The target is U6 snRNA-associated Sm-like protein LSm5 from Blastocystis: MSNTVVPLELIDKSIGARISIITKGDTEFSGILRGFDEYLTMVLEDVTELKYTSEGVTRSKRSSILLNGKNICMLIPGGIEDHEEKN

The starting binder is a nanobody, numbered sequentially along its chain: QVQLQESGGGLVQPGGSLRLSCAASGSTSGVIFMGWYRQDPGKGRELVALINSSGSTNYAGSVKGRFTISRDNAKNTVYLEMSSLKPEDTAVYYCNATEVSSRGRIQHFWGQGTQVTVSS

The predicted pose of the binder on its target:
């Protein structure tokens, strides 16, 4: 896991809170961190998936996802837009 | 605390079909995902298909369009319908239940594995 730098204390403090996860496939997931394991497998709930393409950003919703720790590049507590209200 | 029993494996010719079943018992209230993994000799287990509590599914790219995961909540059973089988699909298939505790810890429960062999 040479490209993943994730302190366990940050992950523990984020359980129950919204986080953003950037993965290797130009995809970002924003969701409530439900749990994780020692291999950085993560379960998120109330998830917004953002897929970045040359034509822009595609947004979709998922009730829950399971993320493989090997695919995680970056973990952002709270997410960039956690204070915004959207219609 | 979750017990999983697989069935349905066997020997089949290329292009054939099989249906795997996984019956779950025990304390299943914390289970968020159920799914199937497979393992070639000498390699780690790889994800094949997942289904969550709301019925949403996810598949490995190598099996999309050929495999279908489904569940029957009344029977606490998850199925993997496999069609257009290839020799590359030969593996031991393991049922998995992924549980998340109230303290935010993931635990995996595994079945004993069922052999699927695709050869002429």
């Amino acid at each position: 896991m040479s490209n993943t730098v994730v302190p366990l204390e940050l992950i523990d403090k984020s359980i129950g809170a919204r986080i953003s996860i950037i993965t290797k496939g130009d995809t970002e997931f924003s969701g409530i961190l439900r749990g994780f394991d020692e291999y950085l497998t993560m379960v998120l709930e109330d998830v917004t998936e953002l897929k970045y393409t040359s034509e822009g950003v595609t947004r979709s919703k998922r009730s829950s996802i399971l993320l493989n720790g090997k695919n995680i590049c970056m973990l952002i507590p709270g997410g960039i837009e956690d204070h915004e209200e959207k219609n | 605390q979750v017990q999983l029993q697989e069935s349905g494996g066997g020997l089949v010719q290329p292009g054939g079909s099989l249906r795997l079943s996984c019956a779950a018992s025990g304390s299943t209230s914390g289970v968020i995902f159920m799914g199937w993994y497979r393992q070639d000799p000498g390699k780690g287990r790889e994800l094949v298909a997942l289904i969550n509590s709301s019925g949403s599914t996810n598949y490995a790219g190598s099996v999309k369009g050929r495999f279908t995961i489904s569940r029957d909540n009344a029977k606490n059973t998850v199925y993997l319908e496999m069609s257009s089988l290839k020799p590359e699909d030969t593996a031991v298939y393991y049922c998995n239940a992924t549980e998340v505790s109230s303290r935010g810890r993931i635990q995996h429960f595994w079945g004993q594995g069922t052999q699927v062999t695709v050869s002429s």

All structures and outcomes described here are computed predictions, not measurements.

The first candidate carries R103T in CDR3 and is predicted to bind about as tightly as the starting design. Arginine and threonine alike only graze the target's I15, which suggests that the long, charged side chain contributes little here. The starting design remains the reference, the best design so far and the one on which each candidate is built.

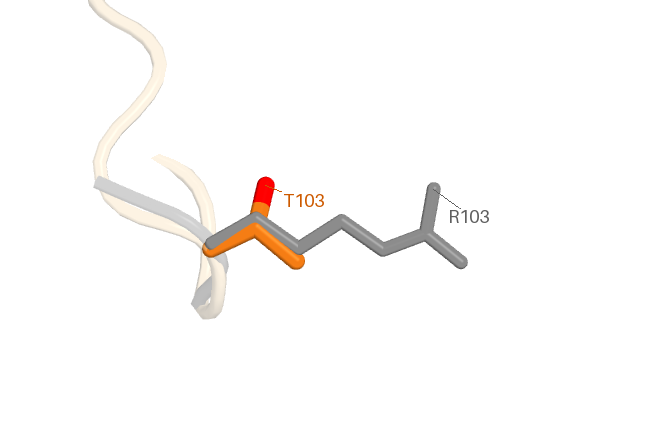
R103T is shown with the old side chain in gray and the new one in orange; target residues, blue in other close-ups, are too distant to be drawn. Only one of the repeated predictions is pictured each time, with dashes for its possible hydrogen bonds; a bond that most other predictions lack is treated as absent in the text.

Following F33L in CDR1 and I106T in CDR3, the target is expected to be bound far worse than by the reference. The binder's F33 ordinarily rests on target residues V43, S64, I65 and L66, while I106 lies against the target's G35, F36, T41, M42 and V43 and shares a backbone hydrogen bond with F36. The candidate cannot be placed reliably on the target. Both mutations remove nonpolar surface, so either could be responsible.

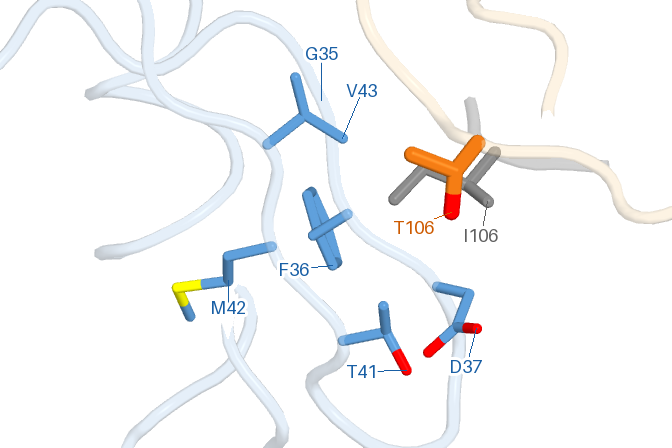
I106T is overlaid on the reference pose, beside target residues G35, F36, D37, T41, M42 and V43.

The F33G variant loses a great deal of predicted affinity. Glycine removes the entire ring that covers the target's V43, S64, I65 and L66, and no dependable binding mode emerges. Since this mutation stands alone, it shows that F33 matters in its own right, probably as a hydrophobic anchor on these strands.

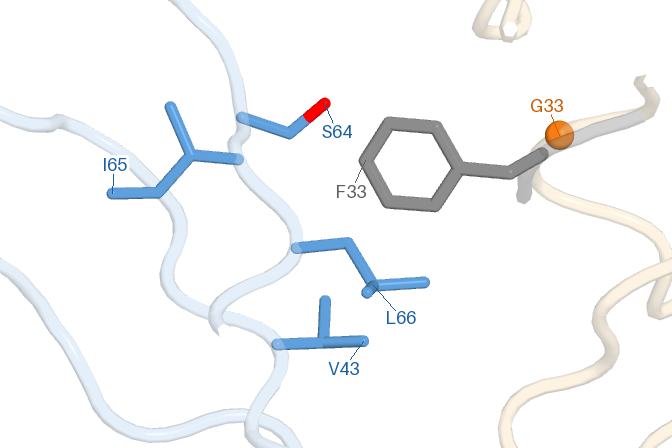
F33G is overlaid on the reference pose, with target residues V43, S64, I65 and L66.

With I32D in CDR1, predicted binding improves. Isoleucine leans on the target's V43, whereas aspartate forms a salt bridge with the target's R34. The binder also gains packing between its L50 and target L66, and a hydrogen bond from its V100 backbone to target R34. A site beside an arginine plausibly suits a carboxylate better than a branched hydrocarbon. I32D is carried forward.

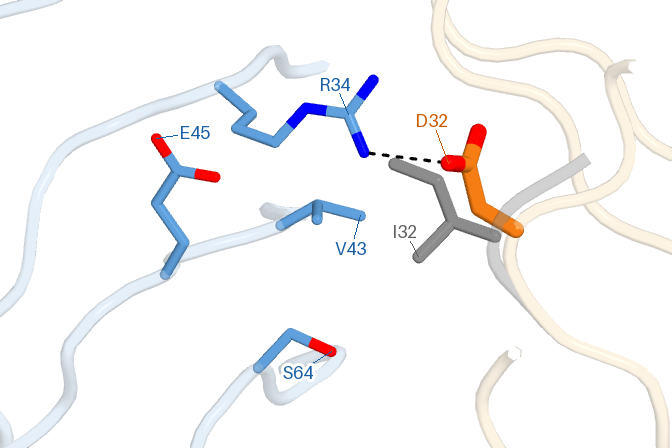
I32D is shown with target residues R34, V43, E45 and S64.

The candidate combining S54G in CDR2 with V100I in CDR3 is predicted to bind less tightly than the new reference. Glycine gives up the serine's hydrogen bond to target S63, while isoleucine meets the same target residues as valine, R34 and V43. The binder's N52 also loses its bond to S63, and F33 comes away from the target's I65 and L66. These losses appear to outweigh added CDR3 contacts with target F36, and neither mutation is kept.

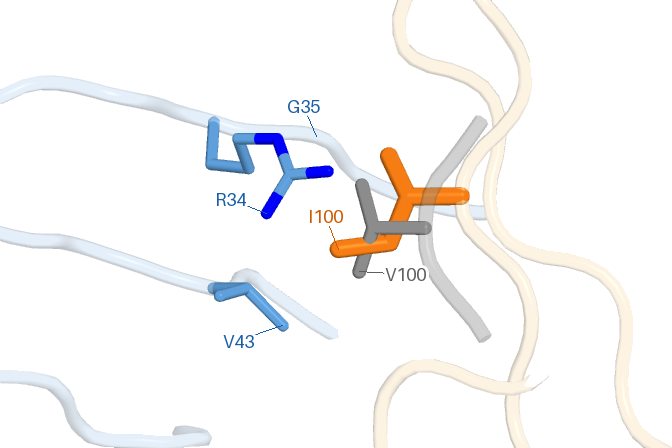
V100I is shown with target residues R34, G35 and V43.

Following L50T in CDR2 and I106V in CDR3, the target is expected to be bound better than by the reference. Threonine keeps only a glancing contact with target L66. Valine, shorter than isoleucine but still nonpolar, trades the target's T41 and V43 for D37, stays against G35 and F36, and makes a backbone hydrogen bond to F36 that the reference lacks. The binder's H108 gains a hydrogen bond to D37. CDR3 may thus be better seated, although the two effects cannot be separated. Both mutations enter the reference.

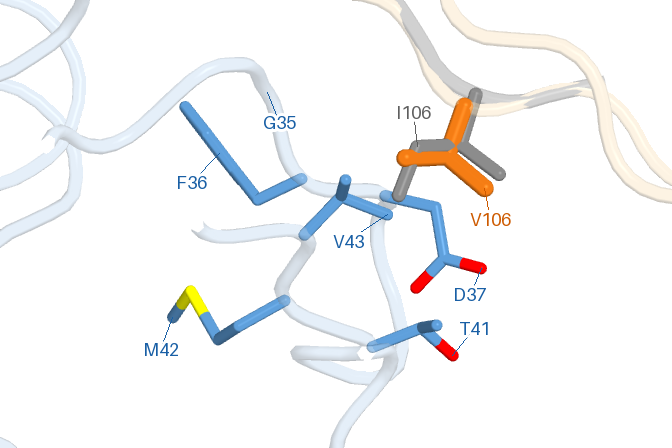
I106V is shown with target residues G35, F36, D37, T41, M42 and V43.

With T57I in CDR2 and T98E in CDR3, predicted binding weakens sharply. In the reference, T57 bonds through its backbone to target R62, and T98 sits against target L66; the candidate has no trustworthy placement. Isoleucine could in principle preserve a backbone bond, so a charge pressed against leucine is the likelier problem, though this remains an inference. The pair is discarded.

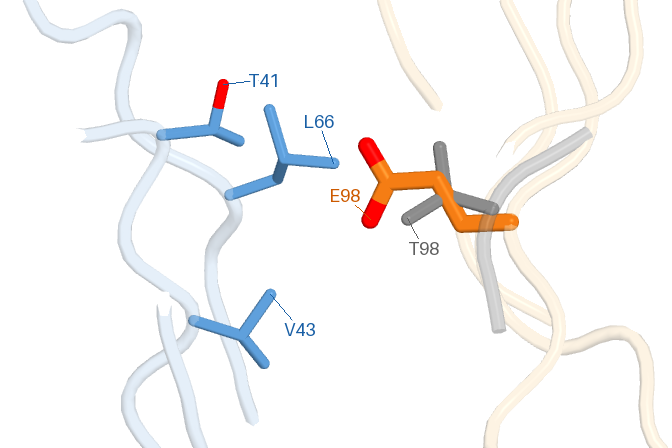
T98E is overlaid on the reference pose, near target residues T41, V43 and L66.

The variant with N58Q in CDR2 and T98V and G104N in CDR3 gains predicted affinity. The longer glutamine stays on target I65 and reaches the backbone of target L66 with a hydrogen bond, while valine offers that leucine a wholly nonpolar neighbour. N104 retains the backbone pairing with target F36, adding packing against the target's I15 and a hydrogen bond to its R34 backbone. The binder's S56 also bonds to target R62, although V100 loses its bond to R34. Any of these mutations may contribute, and all three pass into the reference.

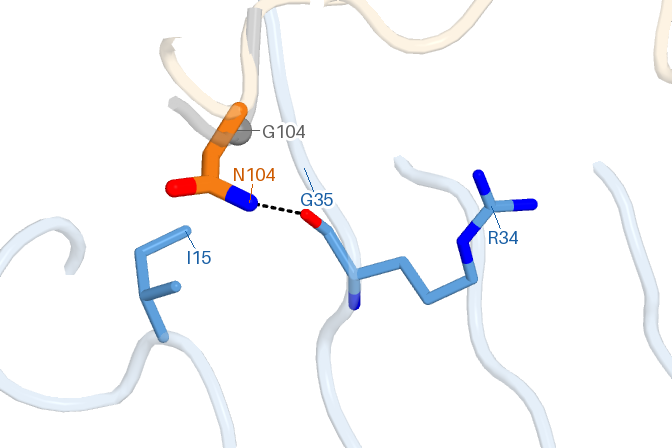
G104N is shown with target residues I15, R34 and G35.

The candidate bearing F33M and N104Y is predicted to bind far less tightly than this reference and is set aside. Methionine replaces the flat ring on the target's V43, I65 and L66 with a flexible chain, and tyrosine puts a bulky ring where asparagine fits against the target's I15 and R34. Either could disturb the fit, but the modelled complex is too uncertain to show how.

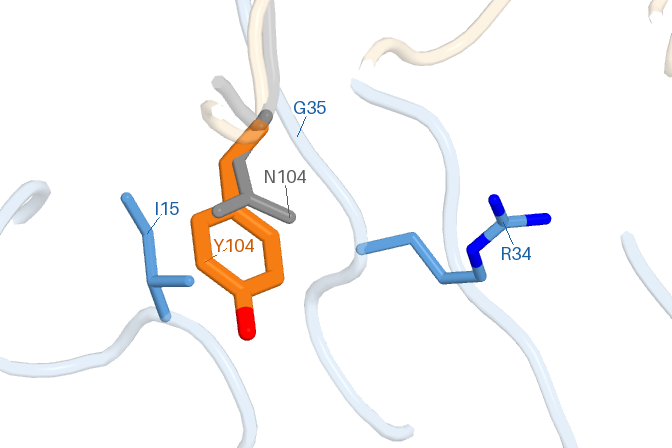
N104Y is shown with target residues I15, R34 and G35.

Following T50L and V100T, the target is expected to be bound worse than by the reference. Leucine recovers its packing on target L66, but the more polar threonine at position 100 leaves target V43 and touches only R34. The salt bridge from binder D32 disappears, and V106 shifts from the target's D37 and T41 to V43. The restored leucine contact evidently does not compensate, and the reference stands.

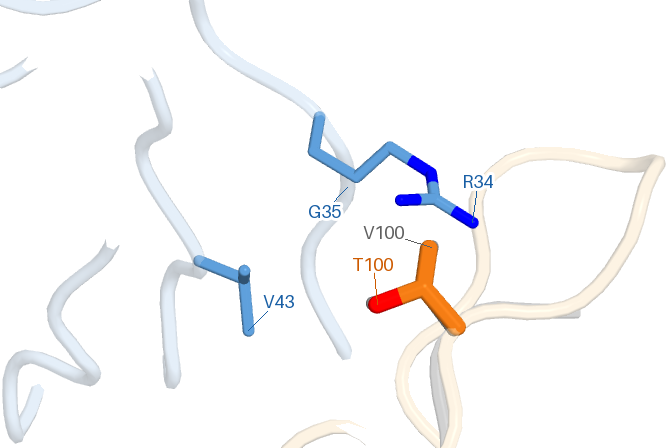
V100T is shown with target residues R34, G35 and V43.

The variant with D32G, S56G and V98I roughly keeps its predicted affinity. The glycines remove the salt bridge to target R34 and the hydrogen bond to target R62, respectively, while isoleucine remains on target L66. The contacts do not explain why these losses cost so little: the polar links may be dispensable, or the larger side chain at 98 may offset them. The earlier benefit of I32D could also owe something to removing isoleucine. The reference is unchanged.

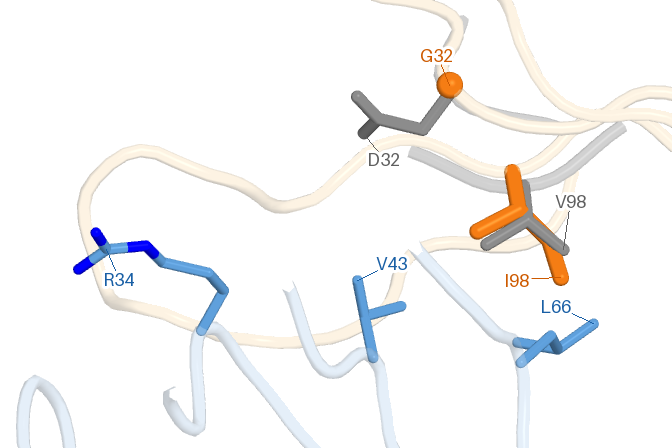
V98I and D32G are shown with target residues R34, V43 and L66.

With V98T and R105P in CDR3, predicted binding weakens greatly. Threonine still meets target L66, as it does in earlier references, so suspicion falls mainly on proline. It abolishes the arginine's salt bridge to D12 on the target's helix and scarcely reaches target F36. The neighbouring binder residue N104 also loses its backbone bond to F36, consistent with proline distorting the loop. Neither mutation is retained.

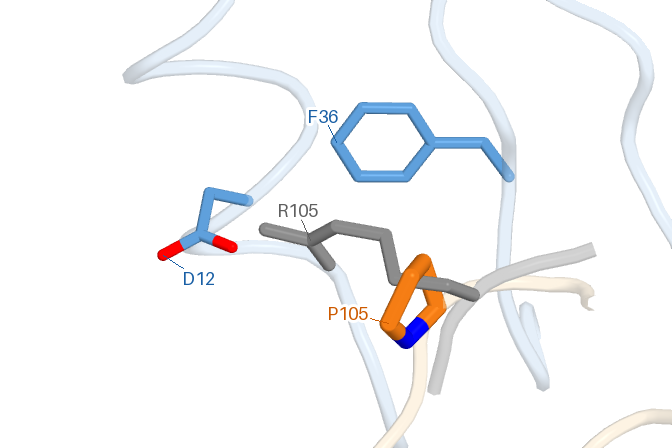
R105P is shown with target residues D12 and F36.

The candidate carrying F33L, S56N and V106T is predicted to bind much less tightly than the reference. It alters the ring over the target's hydrophobic strands, the serine bonded to target R62, and the valine against the target's F36, D37 and T41, and no convincing complex results. This echoes the earlier pairing of leucine at 33 with threonine at 106, again without separating their effects, and the candidate is dropped.

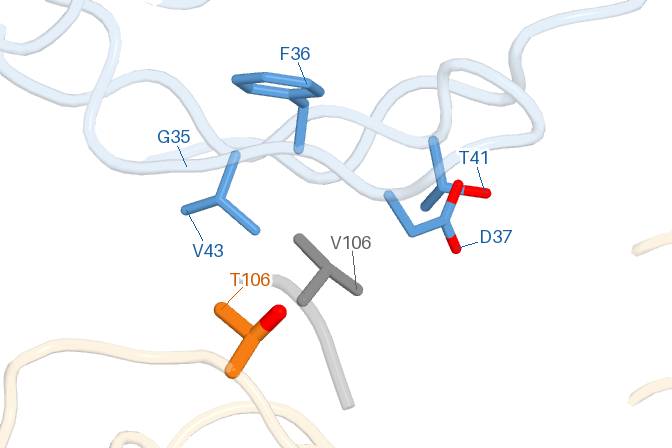
V106T is overlaid on the reference pose, beside target residues G35, F36, D37, T41 and V43.

Following D32Y and F33W, the target is expected to be bound far worse than by the reference. Tyrosine exchanges the salt bridge for packing on target V43 and hydrogen bonds to the target's E45 and S64. Tryptophan keeps S64, I65 and L66 but leaves V43. Meanwhile, the binder's N52 loses its hydrogen bonds to the target's S63 and S64, suggesting that two large adjacent rings displace part of CDR2. Neither is carried forward.

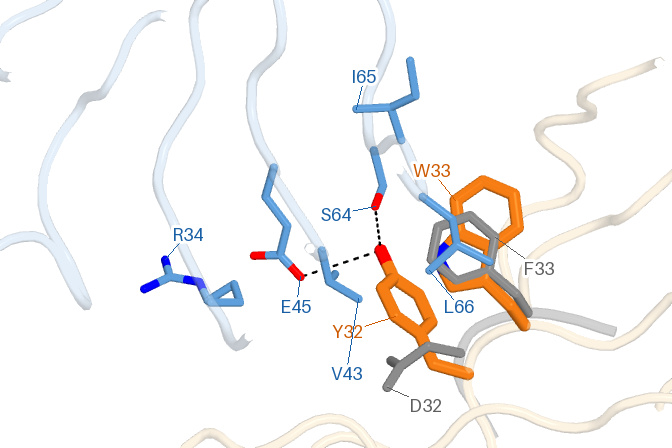
F33W and D32Y are shown with target residues R34, V43, E45, S64, I65 and L66.

The F33I variant loses predicted affinity and is not kept. Isoleucine still covers the target's V43, I65 and L66 but misses S64. Elsewhere, binder D32 swaps its salt bridge with target R34 for a hydrogen bond to S64, and R105 switches from target D12 to E38. A branched aliphatic side chain seems to supply some of the packing that glycine cannot, without matching the shape of phenylalanine.

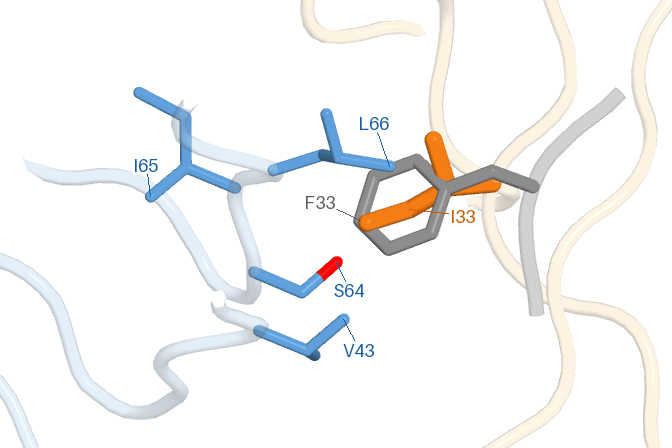
F33I is shown with target residues V43, S64, I65 and L66.

With D32I, N104P and V106R, predicted binding weakens severely. Isoleucine cannot form the salt bridge to target R34, proline lacks the hydrogen bond donors that asparagine offers near the target's R34 and F36, and arginine brings length and charge to the compact site against F36, D37 and T41. The candidate has no credible docking position, so the cause is unresolved, and the reference stays as it is.

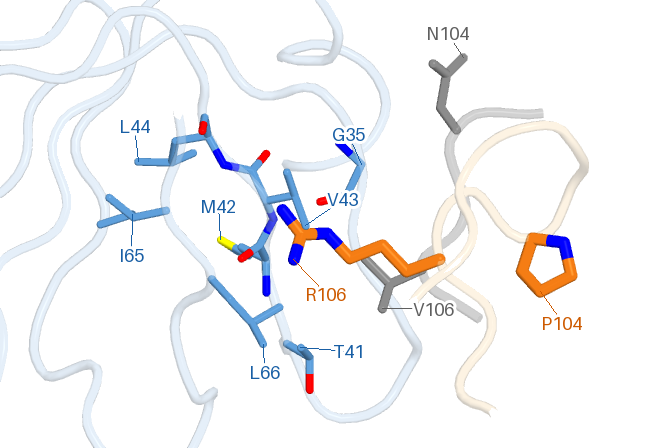
V106R and N104P are overlaid on the reference pose, with target residues including G35, T41, V43, I65 and L66.

The best design overall carries I32D, L50T, N58Q, T98V, G104N and I106V: QVQLQESGGGLVQPGGSLRLSCAASGSTSGVDFMGWYRQDPGKGRELVATINSSGSTQYAGSVKGRFTISRDNAKNTVYLEMSSLKPEDTAVYYCNAVEVSSRNRVQHFWGQGTQVTVSS

It is predicted to bind far better than the starting design, and its interface is modelled with moderate confidence.

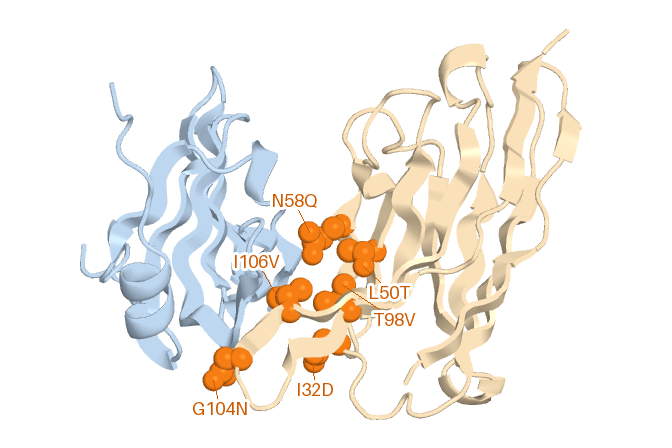
The final complex is shown with the target in pale blue, the binder in pale orange, and the side chains that differ from the start as orange spheres.

The predictions favor a binder that covers the target's V43, I65 and L66 with well-fitted nonpolar side chains. The clearest preference is for phenylalanine at binder position 33, where glycine and isoleucine are each worse alone and every combination containing leucine, methionine or tryptophan fares much worse. Compact, uncharged residues suit positions 98, 100 and 106, all valine in the best design.

Around this core, the favored interface is polar. In CDR3, N104 and V106 pair with the backbone of target F36, R105 reaches target D12, and H108 bonds to target D37. In CDR2, N52, S54, S56, T57 and Q58 form hydrogen bonds along the target from R62 to L66. Aspartate at binder position 32 complements target R34 and is preferred to isoleucine, although its salt bridge is not indispensable, and position 103 tolerates threonine.

The predictions argue against proline at binder positions 104 and 105, charge at 98 or 106, threonine at 100 or 106, and enlarging 32, 33 or 104 with bulky rings. These cautions come from combined mutations, so each is less certain than the case for keeping F33.